# Mutating a nanobody against a Nocardia thermonuclease family protein

The target was a thermonuclease family protein from Nocardia, possibly a single domain of it. Its binding site consisted mostly of loops, which presented acidic, basic and aromatic side chains.

Target sequence: MSRVIDGDTVAILRDSSEVKIRMLGLDTPETEDPRTPVQCFGAEAAHHATALLAHKRVLVRPDPSQDRTDRYGRLLAYVWVDGALFNLDQIAQGFGYEYTYSPSHPYRYQREFHAAARYARAHDLGLWSPATCNGVTD

The binder was a 118-residue nanobody, numbered here sequentially rather than by an antibody scheme.

Starting sequence: QVQLVESGGGLVRPGGSLRLSCAASGSVSSLLSMGWYRQAPGKQRELVARILPVGNTKYADSVKGRFTISRDNAKNAVYLQMNSLKPEDTAVYYCNARRGNKPYDAYWGQGTQVTVSS

The two are predicted to dock like this:
């Protein structure tokens, strides 16, 4: 794992080239777009991803039911680290929202991601806390 | 693509009320949030209110207690009830919808003028 770009986007080295990964089903608050202010909890989401993913070997798994890349050429994938699905853990701990690209083509773990979002909201975790963002990051 | 159509703007005296409406159409089933921004001449656009499908809201400090945002998820519509209007509320009000946190996931209406004047 080469670097964390923000809480839902990482880069890995493949054959001496950097490949950007946009994590499926996950949308964290934006920190890296100069056209917008840093969104509430975005730095926290990026720091959490760094703490768990930096300098680790990760498993990157596309979803055959989804597009392979987005319009910016980033690989759309699930990221597994230490036997856990990191995309899901980010949602469950309140570091991001569940994100559905195509409602007519649900991604493989969509039910689990919706449950993780409900869990994080019900327990006021991360961005859902009144002390942080009260669920609204922009 | 998402299309937003605002209505309800107009001229009102200080202390009056207006209700803005915004209907979303197109690819609306994946919307993350909807809200209202405003821009007065010579000023930067600012958030007025935002609402999630699950009901969480955020308001600018200048409008808290006077403005209420609501949403009809079945109609994909958002409403802004503006009470106790002040001349400082004069601006073009823009409906905004987002599919995600990136600028390219944001959609904007054309705006509706609200003028609060004697």
């Amino acid at each position: 794992m080469s670097r964390v770009i923000d809480g839902d986007t990482v880069a890995i080295l493949r054959d001496s080239s950097e490949v950007k990964i946009r994590m499926l089903g996950l949308d964290t608050p934006e920190t890296e777009d100069p056209r917008t202010p840093v969104q509430c909890f975005g730095a926290e989401a990026a720091h959490h991803a760094t703490a768990l993913l930096a300098h680790k070997r990760v498993l990157v798994r596309p979803d055959p039911s989804q597009d392979r890349t987005d319009r910016y050429g980033r690989l759309l994938a699930y990221v597994w680290v230490d036997g856990a699905l990191f995309n899901l853990d980010q949602i469950a701990q309140g570091f991001g929202y569940e994100y559905t690209y195509s409602p007519s083509h649900p991604y493989r773990y969509q039910r689990e991601f919706h449950a993780a979002a409900r869990y994080a909201r019900a327990h006021d975790l991360g961005l859902w806390s009144p002390a942080t963002c009260n669920g609204v990051t922009d | 693509q998402v299309q937003l159509v605002e209505s309800g703007g107009g001229l009102v005296r200080p202390g009056g009320s207006l209700r803005l409406s915004c209907a979303a159409s197109g690819s609306v089933s994946s919307l993350l949030s909807m809200g209202w921004y405003r821009q007065a001449p010579g000023k930067q656009r600012e958030l007025v209110a935002r609402i999630l499908p699950v009901g969480n809201t955020k308001y600018a400090d200048s409008v808290k207690g006077r403005f209420t945002i609501s949403r009809d998820n079945a109609k994909n519509a958002v409403y802004l009830q503006m009470n106790s209007l002040k001349p400082e509320d004069t601006a073009v009000y823009y409906c905004n919808a987002r599919r995600g946190n990136k600028p390219y996931d944001a959609y904007w209406g054309q705006g509706t003028q609200v003028t609060v004047s004697s």

Each step mutated the parent, meaning the best design so far, and was compared with it. All structures and outcomes were computed, and none was measured in a laboratory.

## Step 1: Lys102Ser

According to the structural model, Lys102Ser in CDR3 greatly decreased binding. The lysine had formed salt bridges with target Asp8 and Glu30, despite lying near target Arg22. The serine variant could not be placed reliably, suggesting that this acidic patch needed a long, positive side chain.

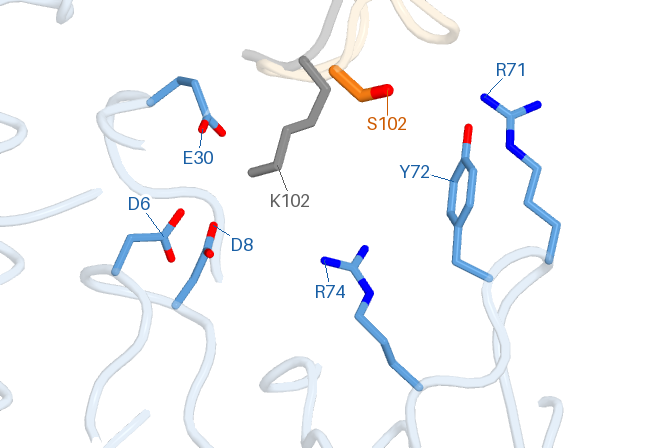
Lys102Ser overlaid on the parent's pose near target Asp8 and Glu30, with the old side chain gray, the new one orange and target residues blue. These views use one predicted model apiece and draw its polar contacts as dashes; the text counts only contacts that most of the models share.

## Step 2: Lys102Arg

With Lys102Arg, predicted binding worsened. Arginine kept the salt bridges and added one to target Asp6, but it lost the packing against Glu30 and approached target Arg74 as well as Arg22. Its broader charged group may have fitted less well among these positive neighbors.

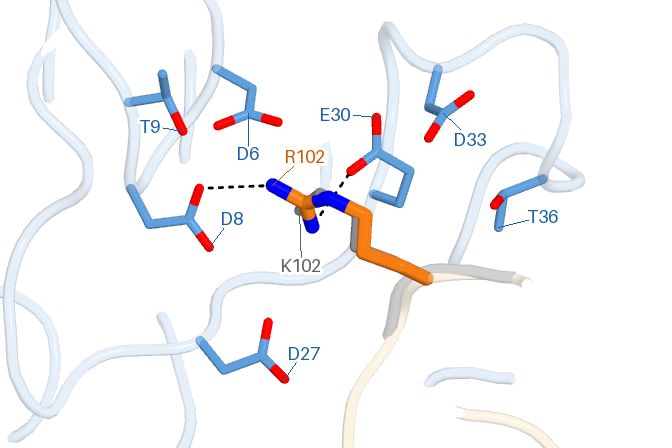
Lys102Arg with target Asp6, Asp8 and Glu30.

## Step 3: Val28Ile

Val28Ile in CDR1 gave a binder predicted to be on par with the parent, and was not retained. Neither side chain made lasting contact with the target.

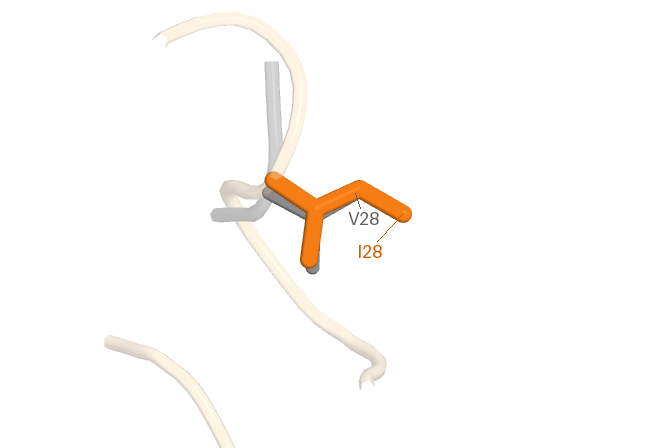
Val28Ile, with no target residue near enough to show.

## Step 4: Pro103Arg

The CDR3 variant Pro103Arg had increased computed affinity and became the parent. Proline had rested against target Asp33, Arg35 and Thr36, whereas arginine lay against Arg35 alone, a like-charge pairing that does not itself explain the gain. However, binder Asn101 now packed against target Thr28, and binder Lys102 hydrogen-bonded to the Thr28 backbone. Removing the rigid proline may have let the loop settle more closely.

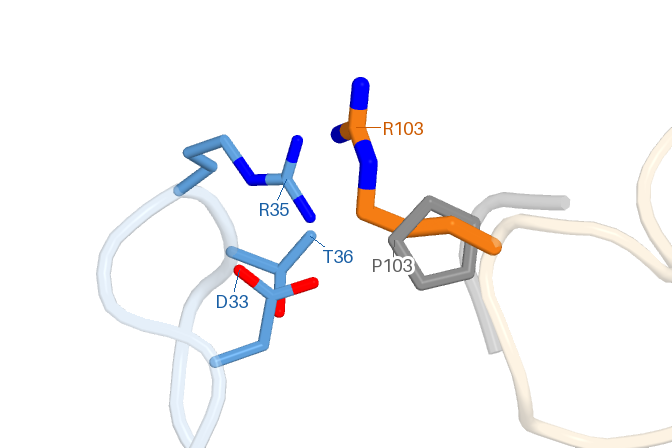
Pro103Arg with target Asp33, Arg35 and Thr36.

## Step 5: Arg98Lys

In the model, Arg98Lys in CDR3 left binding essentially unaffected, and the parent was kept. Lysine preserved the salt bridge to target Asp138, so either positive group appeared to serve. Binder Lys58 gained packing against Asp138, while binder Asn101 lost its packing against target Thr28.

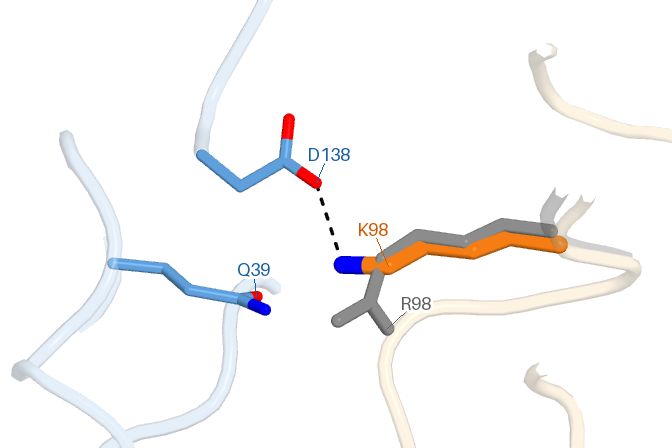
Arg98Lys with target Gln39 and Asp138.

## Step 6: Arg98Ser

Predicted binding weakened with Arg98Ser. The short, neutral serine only grazed target Asp138, and binder Arg99 lost its hydrogen bonds to the backbone of target Thr100 and Tyr101. A new hydrogen bond from binder Ser33 to Asp138 apparently could not make up for these and the missing salt bridge.

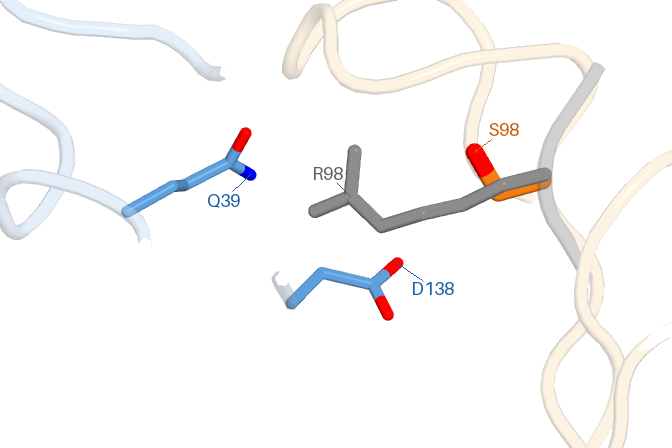
Arg98Ser with target Gln39 and Asp138.

## Step 7: Asp105Tyr

Asp105Tyr in CDR3 produced what was expected to be a poorer binder. Aspartate had both packed against and hydrogen-bonded to target Tyr99, but the bulky tyrosine merely brushed target Arg71. Binder Arg99 again lost its bonds to the target backbone, suggesting that the disturbance spread along the loop.

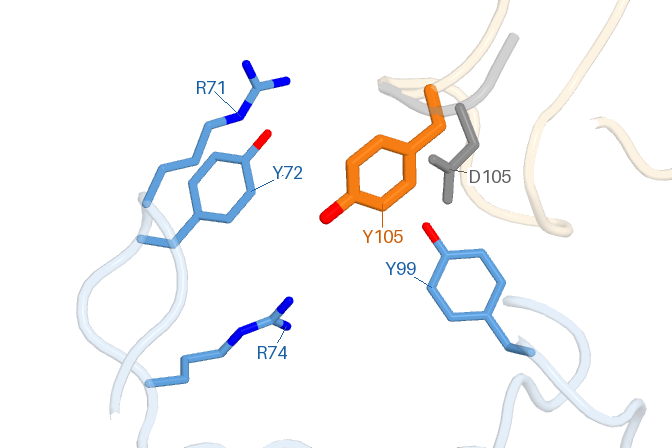
Asp105Tyr with target Arg71 and Tyr99.

## Step 8: Met34Leu

The CDR1 variant Met34Leu roughly matched the parent in computed affinity and was not carried forward. Neither hydrophobic side chain engaged the target consistently.

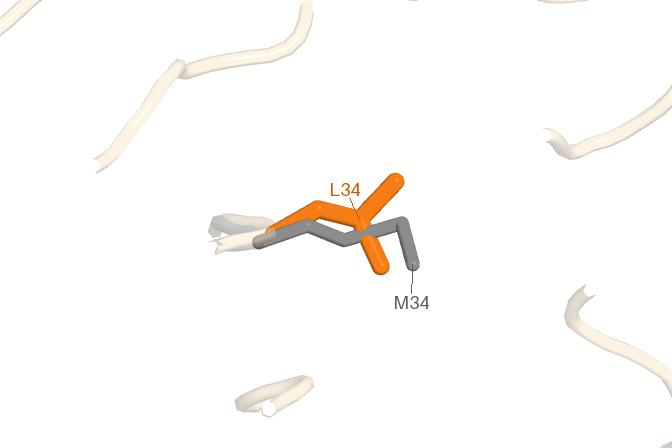
Met34Leu, with no target residue within drawing range.

## Step 9: Arg98Gln

The model indicated that Arg98Gln sharply decreased binding. Glutamine is fairly long and polar, but cannot form the salt bridge to target Asp138, and no dependable binding arrangement emerged. Together with the lysine and serine variants, this pointed to a need for positive charge. The contacts did not explain why glutamine fared worse than serine.

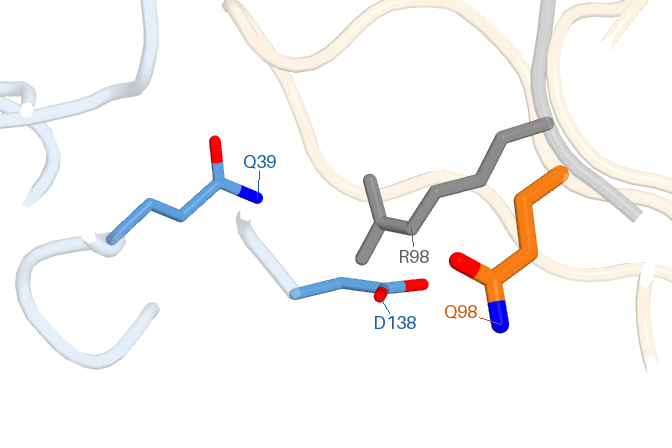
Arg98Gln with target Gln39 and Asp138.

## Step 10: Leu52Val

For Leu52Val in CDR2, modelled binding worsened. Leucine had nestled against target Trp128 and Val136, whereas valine made only glancing contact with Gly135 and Val136. Being one carbon shorter, it probably could not span this hydrophobic patch.

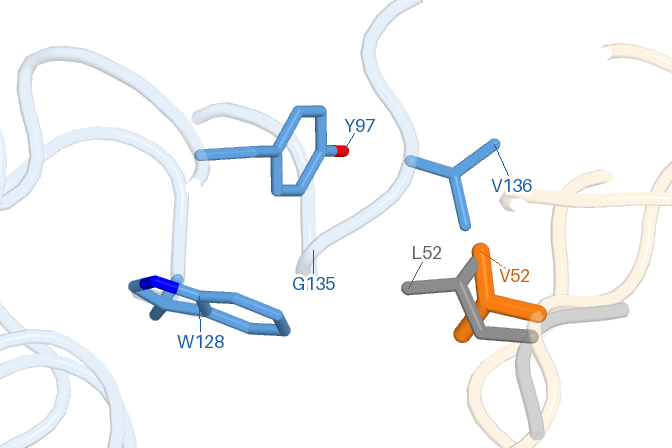
Leu52Val with target Trp128, Gly135 and Val136.

## Step 11: Lys58Gly

Lys58Gly in CDR2 was predicted to be a much poorer binder. Lysine had lain against target Val136 and hydrogen-bonded to the backbone of Asp138. Glycine scarcely reached Val136, and binder Leu52 lost its packing there too. A new backbone hydrogen bond between binder Thr57 and target Asn134 seemed inadequate compensation for uncovering the valine.

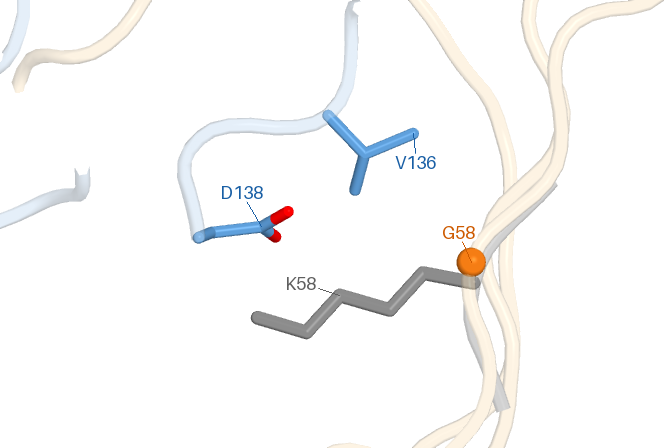
Lys58Gly with target Val136 and Asp138.

## Step 12: Tyr104Phe

The CDR3 variant Tyr104Phe had decreased computed affinity. Phenylalanine kept the ring contact with target Tyr72 but lost the hydrogen bond to target Arg74. Because the two side chains differ only by a hydroxyl, that bond was the likely source of tyrosine's advantage.

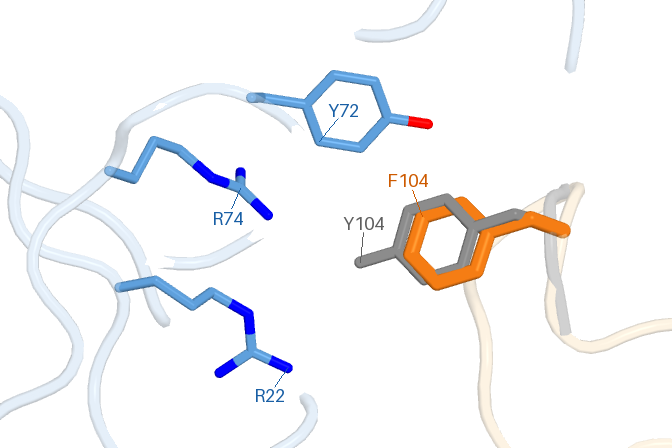
Tyr104Phe with target Tyr72 and Arg74.

## Step 13: Asn101Glu

According to the model, Asn101Glu in CDR3 severely decreased binding. Asparagine had fitted among target Asp27, Thr28, Pro29, Gln39 and Tyr97. Its backbone hydrogen-bonded to Asp27 and Gln39, and its side chain to Thr137 and the Thr28 backbone. The glutamate variant had no convincing placement, plausibly because it brought a longer, negative side chain into a snug site beside Asp27.

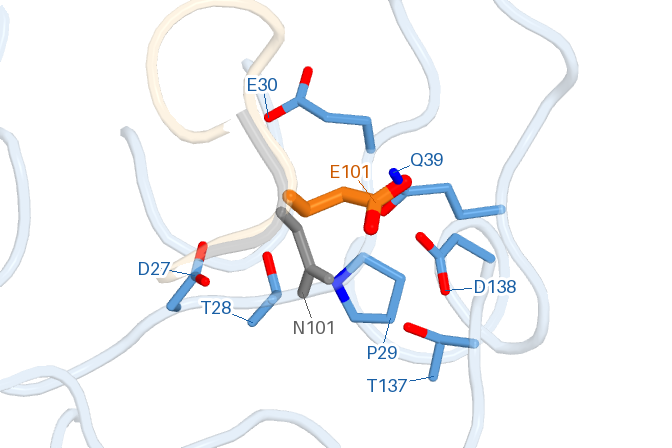
Asn101Glu overlaid on the parent's pose among target Asp27, Thr28, Pro29 and Gln39.

## Step 14: Asp105Leu

With Asp105Leu, predicted binding declined. Leucine still lay against target Tyr99 but could not hydrogen-bond to it, and binder Asn101 lost its packing against target Thr28 and Pro29. Both replacements at position 105 had given up the bond to Tyr99, which suggested that packing alone was insufficient.

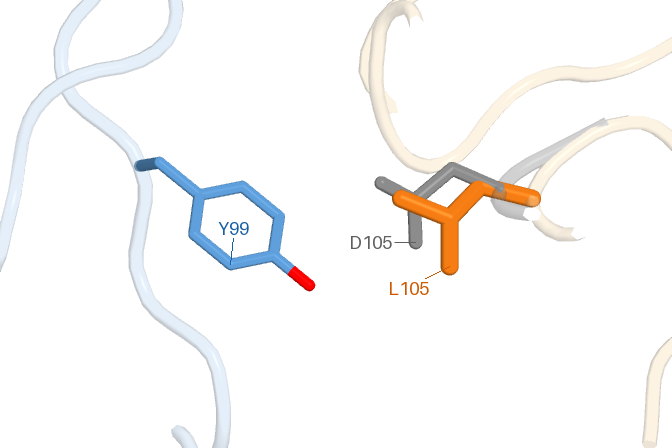
Asp105Leu with target Tyr99.

## Step 15: Asn101Thr

Asn101Thr gave a binder expected to be better, and it became the parent. Threonine kept the backbone hydrogen bonds and most of the packing, and its side chain gained a hydrogen bond to target Asp27. It gave up the bond to target Thr137 and the packing against Gln39, while binder Asp105 came near the like-charged Asp27. On balance, a compact, neutral hydrogen-bond donor appeared to suit the site that had not accommodated glutamate.

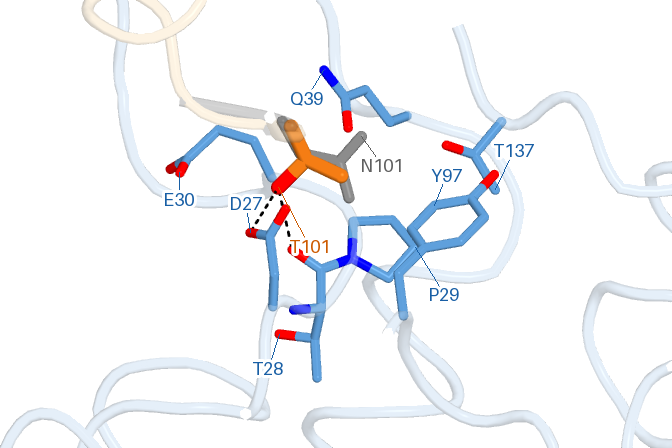
Asn101Thr with target Asp27, Thr28, Pro29, Gln39 and Tyr97.

## Step 16: Gly100Met

The CDR3 variant Gly100Met had greatly decreased computed affinity. Glycine had made only light contact with target Asp27 and Tyr99, yet with methionine the model could not settle on a complex. The loop may have needed either the space or the backbone freedom that glycine provides.

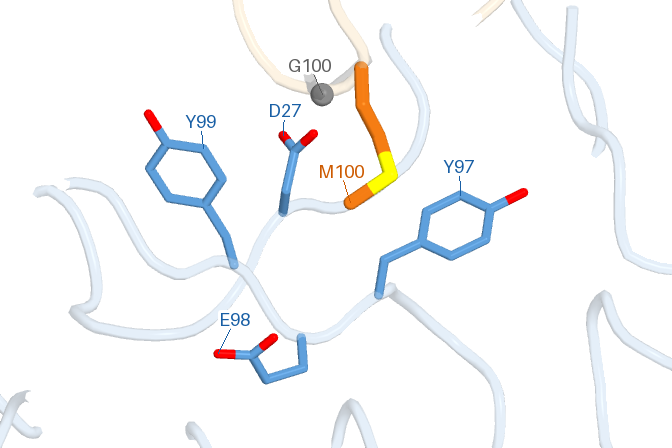
Gly100Met with target Asp27, Tyr97 and Tyr99.

## The design with Pro103Arg and Asn101Thr

The best design carried Pro103Arg and Asn101Thr. It was predicted to bind far better than the starting nanobody, and its interface was modelled with confidence.

Final sequence: QVQLVESGGGLVRPGGSLRLSCAASGSVSSLLSMGWYRQAPGKQRELVARILPVGNTKYADSVKGRFTISRDNAKNAVYLQMNSLKPEDTAVYYCNARRGTKRYDAYWGQGTQVTVSS

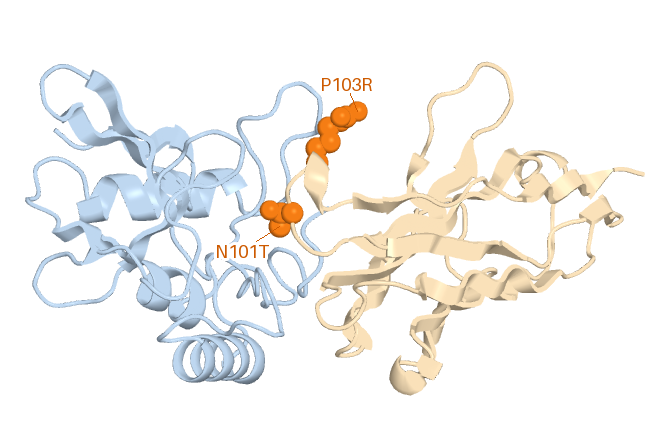
The final complex, with the target pale blue, the binder pale orange and the mutated side chains Thr101 and Arg103 as orange spheres.

## What the target wants from a binder

The predictions favored a CDR3 closely matched to the target's loops. They called for a positive side chain at binder position 98, facing target Asp138, and lysine in particular at 102, facing Asp8, Asp27 and Glu30. Position 100 favored glycine, 101 a small, neutral donor beside Asp27, and 103 arginine over proline. Binder Tyr104 and Asp105 supplied hydrogen bonds to target Arg74 and Tyr99, respectively.

In CDR2, the predictions favored side chains long enough to cover the hydrophobic patch, with Leu52 against target Trp128 and Val136, and Lys58 against Val136. Conservative changes at binder positions 28 and 34 made little difference.

The changes to avoid, by these predictions, were removing the charge at 98 or 102, adding bulk at 100, placing an acid at 101, shortening 52 or 58, and removing the hydrogen-bonding groups at 104 or 105.